# Designing a nanobody against acylphosphatase

The nanobody covers a patch of acylphosphatase where a loop bearing a phenylalanine runs into a helix with both positive and negative side chains. Polar loops and the end of the target chain form the rim.

Target sequence: MQSKHIVVHGRVQGVFFRASAEDAAGRLGVGGWVRNREDGTVEMVVEGEDDAVEQMIAWAREGSSQAWVSGVDVTDTEPQGHRSFEQT

Starting nanobody: EVQLVESGGGLVQPGRSLTLSCAASGFTSINAEMGWYRQAPGKQRELVAAIYREIIFYADSVKGRFTISRDNAKNSIYLQMNSLRPEDTALYYCARDGYDPYGSARIYWGQGTQVTVSS

Co-folded model of the target and the binder:
Amino acid sequence: MQSKHIVVHGRVQGVFFRASAEDAAGRLGVGGWVRNREDGTVEMVVEGEDDAVEQMIAWAREGSSQAWVSGVDVTDTEPQGHRSFEQT
Amino acid sequence: EVQLVESGGGLVQPGRSLTLSCAASGFTSINAEMGWYRQAPGKQRELVAAIYREIIFYADSVKGRFTISRDNAKNSIYLQMNSLRPEDTALYYCARDGYDPYGSARIYWGQGTQVTVSS
């Protein structure tokens, strides 16, 4: 079990990134949330089994089909017991 | 119950125009991403245009010919398609991200509206 705070940079808003992240999180079985920030980034918290969280981070580096990810900042955070993955 | 209903498709000659409409109902947020995908026979579904607040995306193949717009009062988006080409022939789907009432958020799809561009 691990929990990560993730900030995704690039052309990542307005390309269905959040909805695609929810789909990926569901396939991988991770909980957490995703939101668009006012600075143009996409912010996520992802928690779950170690391999699933690592795969979700790998997904985030590619993003949705029309996203253009220029960078991903990942930091450890405390698990919050998320059972599902939600947009906020 | 959430719903996306497309309209405006049809058969047109090359060079002509069509306007697609998509009305959303049952959604609780007006700030979701909405957009248009299309799928031609034998091809994968592709994002054509999307709108989120002031951010608008167009695929390179339609840039300059298609215009997406949103009417928040009607919870609707539109796709004005000018200078249509045979390559634009496809089933066009309205798409929206958002919640459903059972705690899962994903892309919601309409049933699609057919656009056929041929002589």

All structures, and all gains or losses in binding, are computed rather than measured. Each round edits the parent sequence, meaning the best design so far, which changes only where stated. Residues belong to the binder unless marked as the target's, and numbering runs sequentially along each chain.

## Round 1

Problem: Ile55 in CDR2 rests against target Gln13. How does I55D fare against the parent sequence?

Solution: It is predicted to fare worse, and no reliable binding position emerges. Aspartate probably cannot replace isoleucine's nonpolar packing.

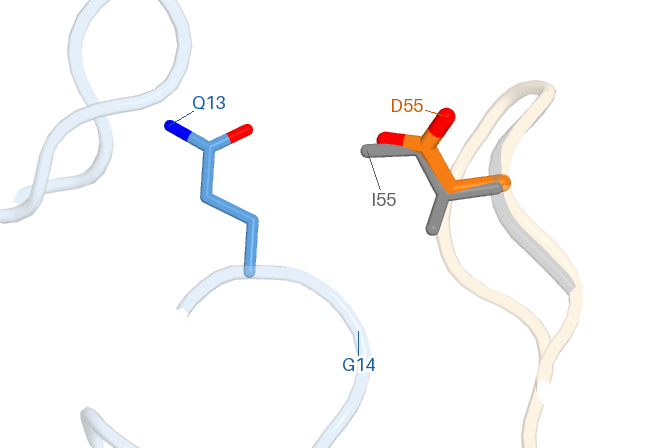
I55D is overlaid on the parent's pose near target Gln13 and Gly14, with the old side chain gray, the new one orange and target residues blue. In every panel, a dashed line is a polar contact in that particular model; the discussion ignores those that don't recur across predictions.

## Round 2

Problem: Tyr99 in CDR3 lies against target Gln87 and hydrogen-bonds to its backbone. Which binds more tightly, Y99R or the parent sequence?

Solution: Neither; their predicted binding is about equal, so Tyr99 stays. Arginine keeps the hydrogen bond but loses the packing. A new salt bridge between Glu33 and target Arg18 may compensate.

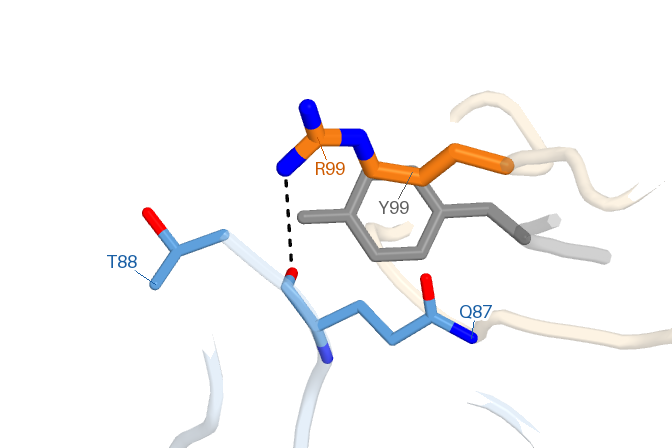
Y99R is shown with target Gln87 and Thr88.

## Round 3

Problem: Tyr52 in CDR2 contacts target Gln13 and Asn36, hydrogen-bonding to the latter. How does Y52N change binding?

Solution: It erodes predicted binding and leaves the pose uncertain. Asparagine is probably too short to span the ring's contacts.

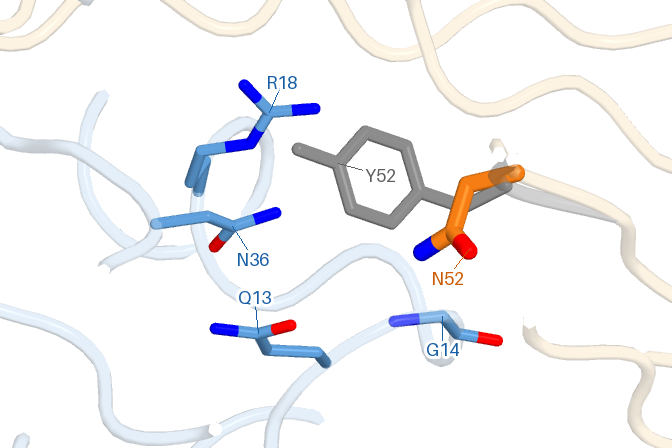
Y52N is overlaid on the parent's pose near target Gln13 and Asn36.

## Round 4

Problem: Asp100 in CDR3 has no lasting target contact. How does D100S fare?

Solution: It is predicted to fare far better and becomes the parent sequence. Serine makes no lasting contact either, though the Asn31 backbone gains a hydrogen bond to target Arg18. Direct contacts do not explain the gain; shedding negative charge may suit this partly acidic surface.

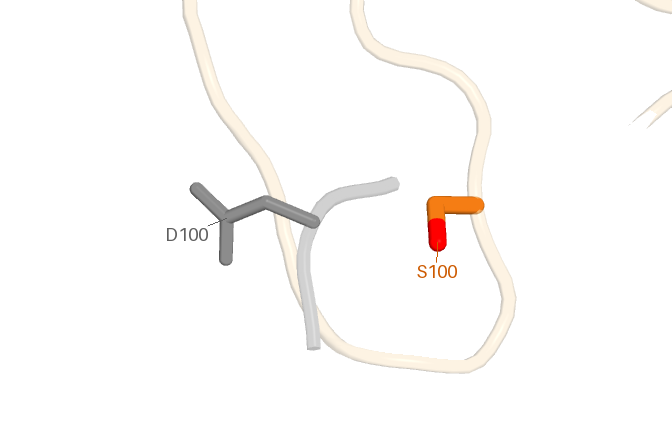
D100S is shown with the old binder overlaid on the new pose and no target residue close enough to draw.

## Round 5

Problem: In CDR3, Tyr99 now leans on target Gln87 and Thr88, while Pro101 has no regular partner. Which binds more tightly, Y99S with P101R or the parent sequence?

Solution: The parent sequence does, by prediction. Ser99 keeps only target Gln87, and Arg101 finds no stable contact. Asp97 gains a hydrogen bond to target Gln87 but approaches the like-charged target Glu22. Lost packing and repulsion may both contribute.

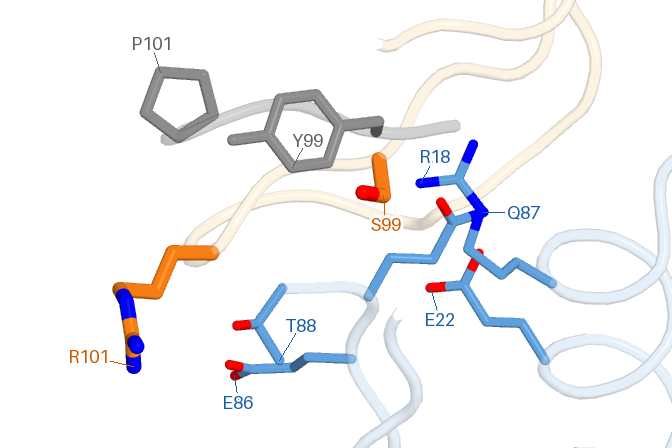
Y99S and P101R are shown with target Glu22, Gln87 and Thr88.

## Round 6

Problem: Pro101 still lacks a partner, while Arg106 in CDR3 packs against target Asp23 and forms a salt bridge with it. How do P101R and R106S together change binding?

Solution: They greatly boost predicted binding, and both enter the parent sequence. Ser106 nestles against target Ala19 and Glu22, hydrogen-bonds to target Asp23, and bonds through its backbone to target Gln87. Arg101 stays unengaged. Serine may let the loop sit closer, though this round cannot separate the replacements.

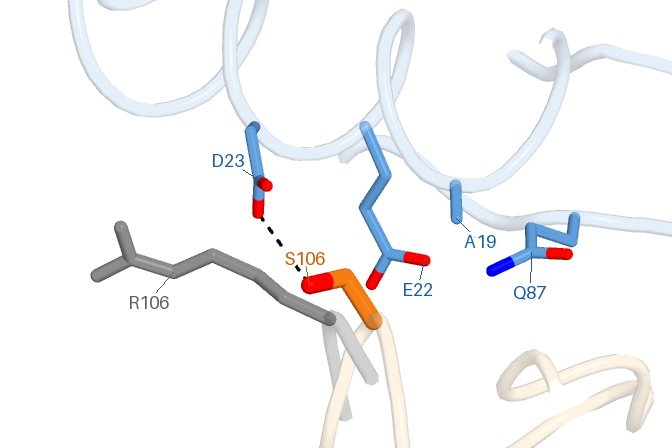
R106S is shown with target Ala19, Glu22, Asp23 and Gln87.

## Round 7

Problem: Tyr99 rests on target Thr88, and Ser106 engages the target's helix and Gln87. How does Y99R with S106R fare?

Solution: It is predicted to fare far worse. Arg99 only grazes target Thr88, Arg106 only grazes target Glu22, and Asn31 loses its bond to target Arg18. Since Y99R alone is neutral in an earlier parent, S106R is the likelier cause.

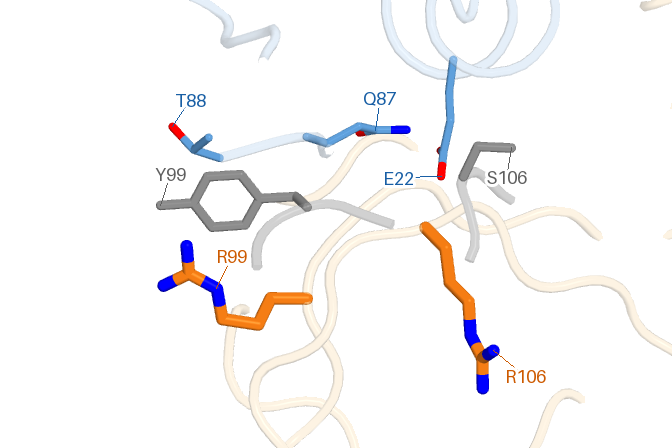
Y99R and S106R are shown near target Glu22, Gln87 and Thr88, with the old binder overlaid on the new pose.

## Round 8

Problem: Phe57 in CDR2 covers target Val15 and Gln66, while Ala105 in CDR3 brushes target Glu22. Which binds more tightly, F57N with A105H or the parent sequence?

Solution: The parent sequence, by a wide predicted margin. Asn57 touches target Gly14 and Val15 and hydrogen-bonds to the target's Arg11 and Gly14 backbone. His105 merely brushes target Glu22, and Ser106 loses its bond to target Asp23. New polar bonds may not repay lost aromatic packing, but either replacement could be responsible.

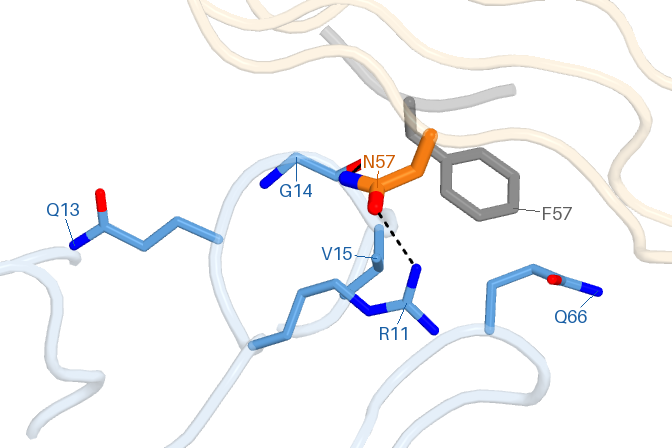
F57N is shown with target Arg11, Gly14, Val15 and Gln66.

## Round 9

Problem: Arg96 in CDR3 scarcely reaches target Phe16. How does R96V change binding?

Solution: It erodes predicted binding. Valine's contact is equally faint. Asp97 gains contacts with target Ala19 and Gln87, but Asn31 loses its bond to target Arg18 and Tyr99 leaves target Thr88. Arg96 may therefore help shape the loop.

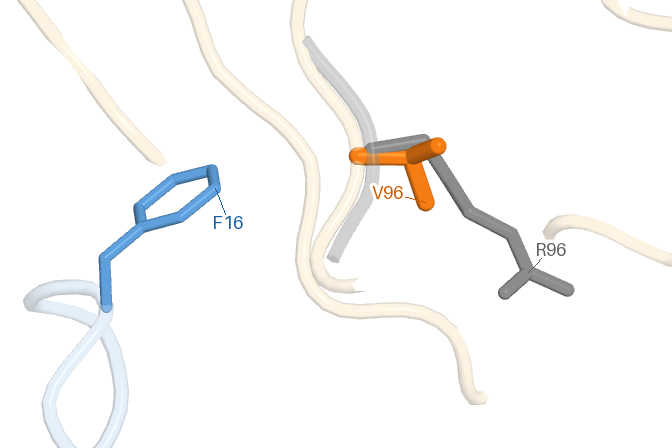
R96V is shown with target Phe16.

## Round 10

Problem: Asn31 in CDR1 hydrogen-bonds through its backbone to target Arg18. How does N31D fare?

Solution: It is predicted to fare worse, despite keeping that bond and adding a salt bridge to the same arginine. Tyr99 leaves target Thr88, and Asp97 gains contacts with target Ala19 and Gln87 while nearing the negative target Glu22. These shifts may outweigh the new charge pair.

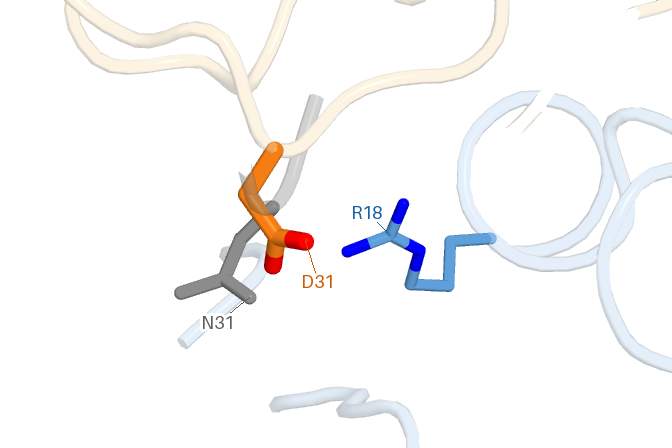
N31D is shown with target Arg18.

## Round 11

Problem: Ile55 touches target Gln13, and Ala95 in CDR3 sits against target Phe16. Which binds more tightly, I55L with A95H or the parent sequence?

Solution: The parent sequence is expected to bind far more tightly. The variant cannot be placed reliably. Histidine may crowd target Phe16, though leucine's different branching could also matter.

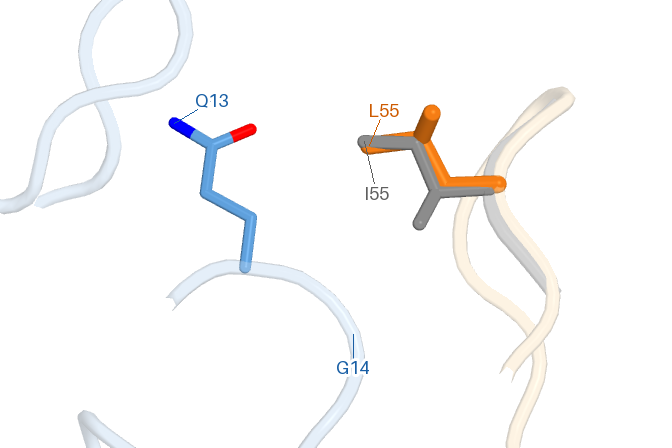
I55L is overlaid on the parent's pose near target Gln13 and Gly14.

## Round 12

Problem: Asn31 bonds to target Arg18, and Ser106 contacts target Ala19, Glu22, Asp23 and Gln87. How do N31D and S106R change binding?

Solution: They sharply erode predicted binding. Asp31 only skims target Arg18, and Arg106 only skims target Ala19 and Glu22. Asp97 gains a bond to target Gln87, while Tyr99 leaves target Thr88. The loss exceeds that from N31D alone, suggesting that arginine adds a penalty.

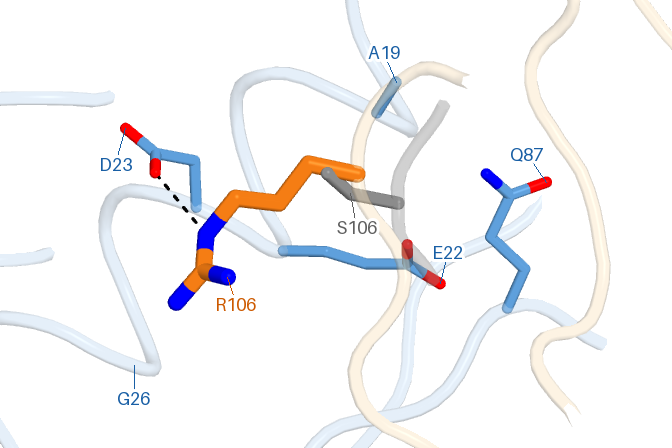
S106R is shown with target Ala19, Glu22, Asp23 and Gln87.

## Round 13

Problem: Arg101 makes no persistent target contact. How does R101S fare?

Solution: It is predicted to fare better and becomes the parent sequence. Ser101 also lacks a partner, but the Gly98 backbone now hydrogen-bonds to target Gln87, and Tyr99 meets target Arg18. The benefit seems indirect, perhaps through a better-seated CDR3.

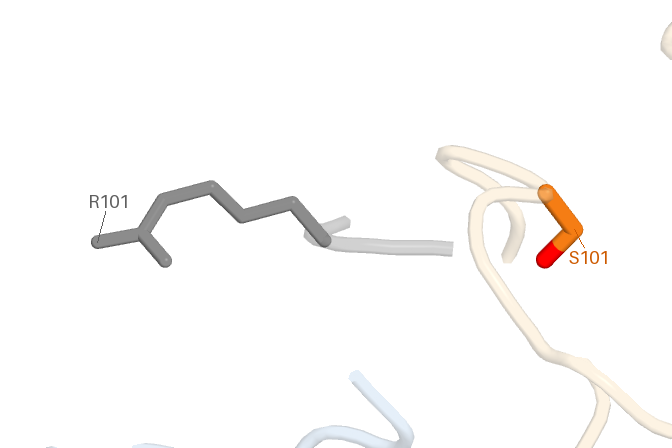
R101S is shown with the old binder overlaid on the new pose and no target residue close enough to draw.

## Round 14

Problem: Asp97 in CDR3 touches target Phe16 and forms a salt bridge with target Arg18. Which binds more tightly, D97E or the parent sequence?

Solution: The prediction strongly favors the parent sequence. Glutamate keeps both interactions and adds packing against target Arg18, while Ser100 reaches target Glu86 and Ser106 reaches target Ala19. However, Asn31 loses its bond to target Arg18, and Tyr99 leaves target Arg18 and Thr88. The extra methylene probably displaces these neighbors.

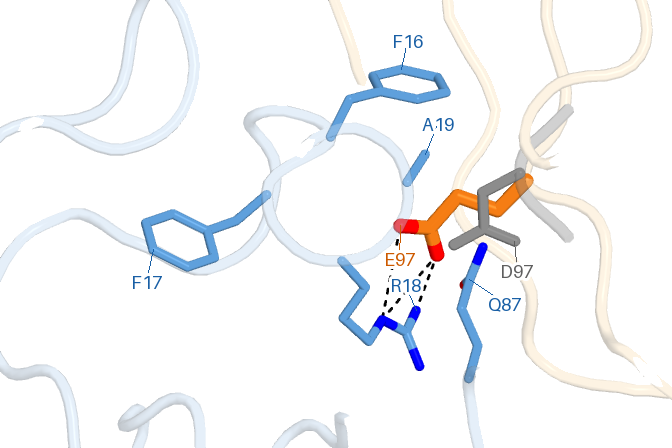
D97E is shown with target Phe16, Arg18 and Ala19.

## Round 15

Problem: Ala105 brushes target Glu22, while Ser106 packs against it and bonds through its backbone to target Gln87. How do A105P and S106R change binding?

Solution: They severely erode predicted binding. Pro105 makes no lasting contact, and Arg106 lies on target Glu22 and Asp23 without the backbone bond. Asp97 and Ser100 gain hydrogen bonds, but Asn31 and Gly98 lose theirs, and Tyr52 leaves target Gln13. Proline's rigidity, arginine's bulk or both may shift the binder.

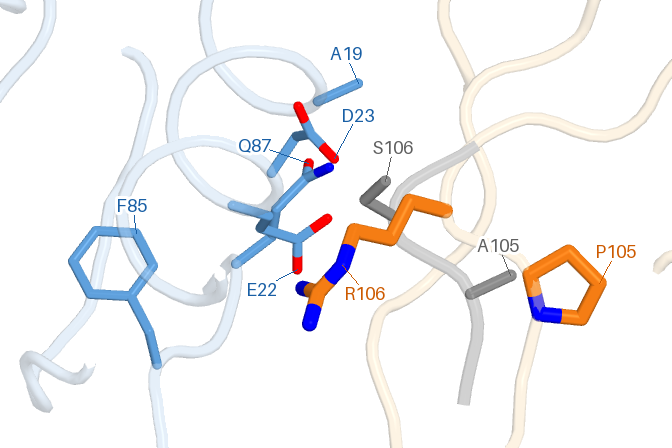
A105P and S106R are shown with target Glu22, Asp23 and Gln87.

## Round 16

Problem: Asp97 sits beside target Phe16 and pairs with target Arg18. How does D97F fare?

Solution: It is predicted to fare far worse, with no dependable pose. Phenylalanine cannot form the salt bridge and is probably too bulky here.

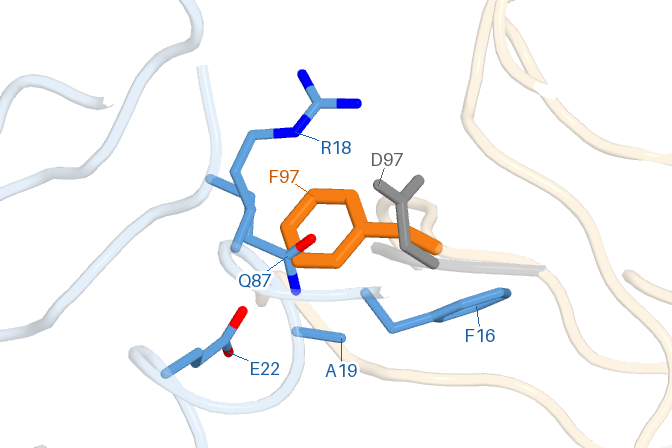
D97F is overlaid on the parent's pose near target Phe16 and Arg18.

## Round 17

Problem: Ser106 contacts target Glu22 and Gln87. Which binds more tightly, S106R alone or the parent sequence?

Solution: The parent sequence, by a large computed margin. Arg106 lies against target Glu22 and Asp23, bonding to the former's backbone, and Glu33 gains a bond to target Gly14. Yet positions 98 and 106 lose their backbone bonds to target Gln87, and Asn31 and Tyr99 release target Arg18. Arginine alone is thus costly, probably because its bulk outweighs its attraction to the helix's acids.

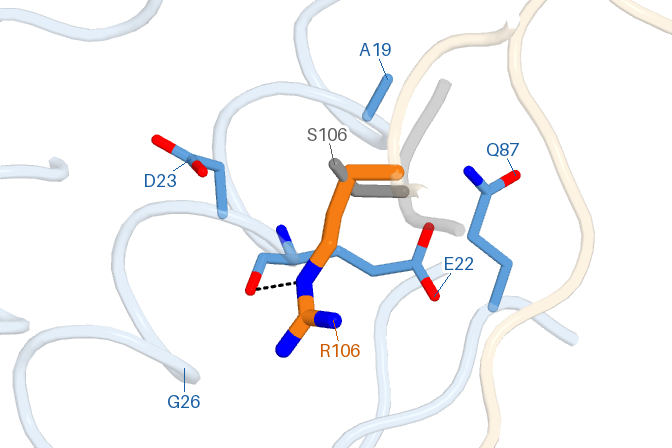
S106R is shown beside target Glu22, Asp23 and Gln87.

## Round 18

Problem: Asn31 bonds to target Arg18, and Ser106 meets target Glu22 and Gln87. How do N31D and S106R change binding now that the parent sequence carries Ser101?

Solution: They again greatly erode predicted binding. Asp31 keeps the backbone bond, but Arg106 only grazes target Ala19 and Glu22, and Tyr99 leaves target Arg18. New hydrogen bonds from Glu33 to target Gly14 and from Asp97 to target Gln87 apparently cannot compensate.

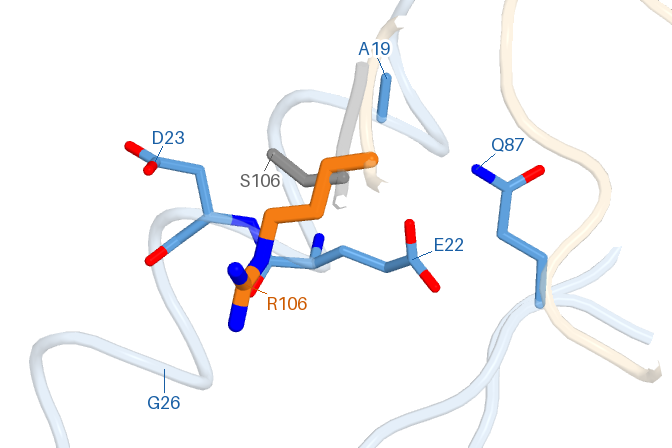
S106R is shown with target Ala19, Glu22, Asp23 and Gln87.

## The resulting design

The best design comes from round 13 and differs from the start by D100S, P101S and R106S. It is predicted to bind far better than the starting nanobody, and its interface is modelled with confidence.

Final sequence: EVQLVESGGGLVQPGRSLTLSCAASGFTSINAEMGWYRQAPGKQRELVAAIYREIIFYADSVKGRFTISRDNAKNSIYLQMNSLRPEDTALYYCARDGYSSYGSASIYWGQGTQVTVSS

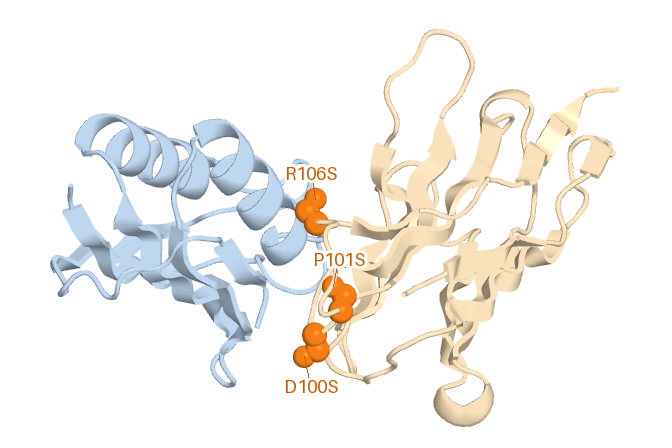
The whole complex shows the target in pale blue, the binder in pale orange and the side chains changed from the start as orange spheres.

## What this target wants from a binder

The predictions favor enclosing target Phe16 with Tyr37, Leu47, Ile107 and the small Ala50 and Ala95, while Glu33 hydrogen-bonds to that target loop's backbone. In CDR2 they favor aromatic or nonpolar side chains: Tyr52 at target Gln13 and Asn36, Ile55 at target Gln13 and, less certainly, Phe57 at target Val15 and Gln66. Arg53 adds a salt bridge to target Glu38.

Around target Arg18, they favor the short acid Asp97, the neutral Asn31 and a large side chain at position 99. Serines at 100, 101 and 106, with Arg96 retained, appear to let the CDR3 backbone bond to target Gln87.

They disfavor arginine at 106, larger residues at 97, aspartate at 31, 55 or 100, and asparagine at 52. On this surface, the predictions tend to reward a well-seated loop over an extra charge pair.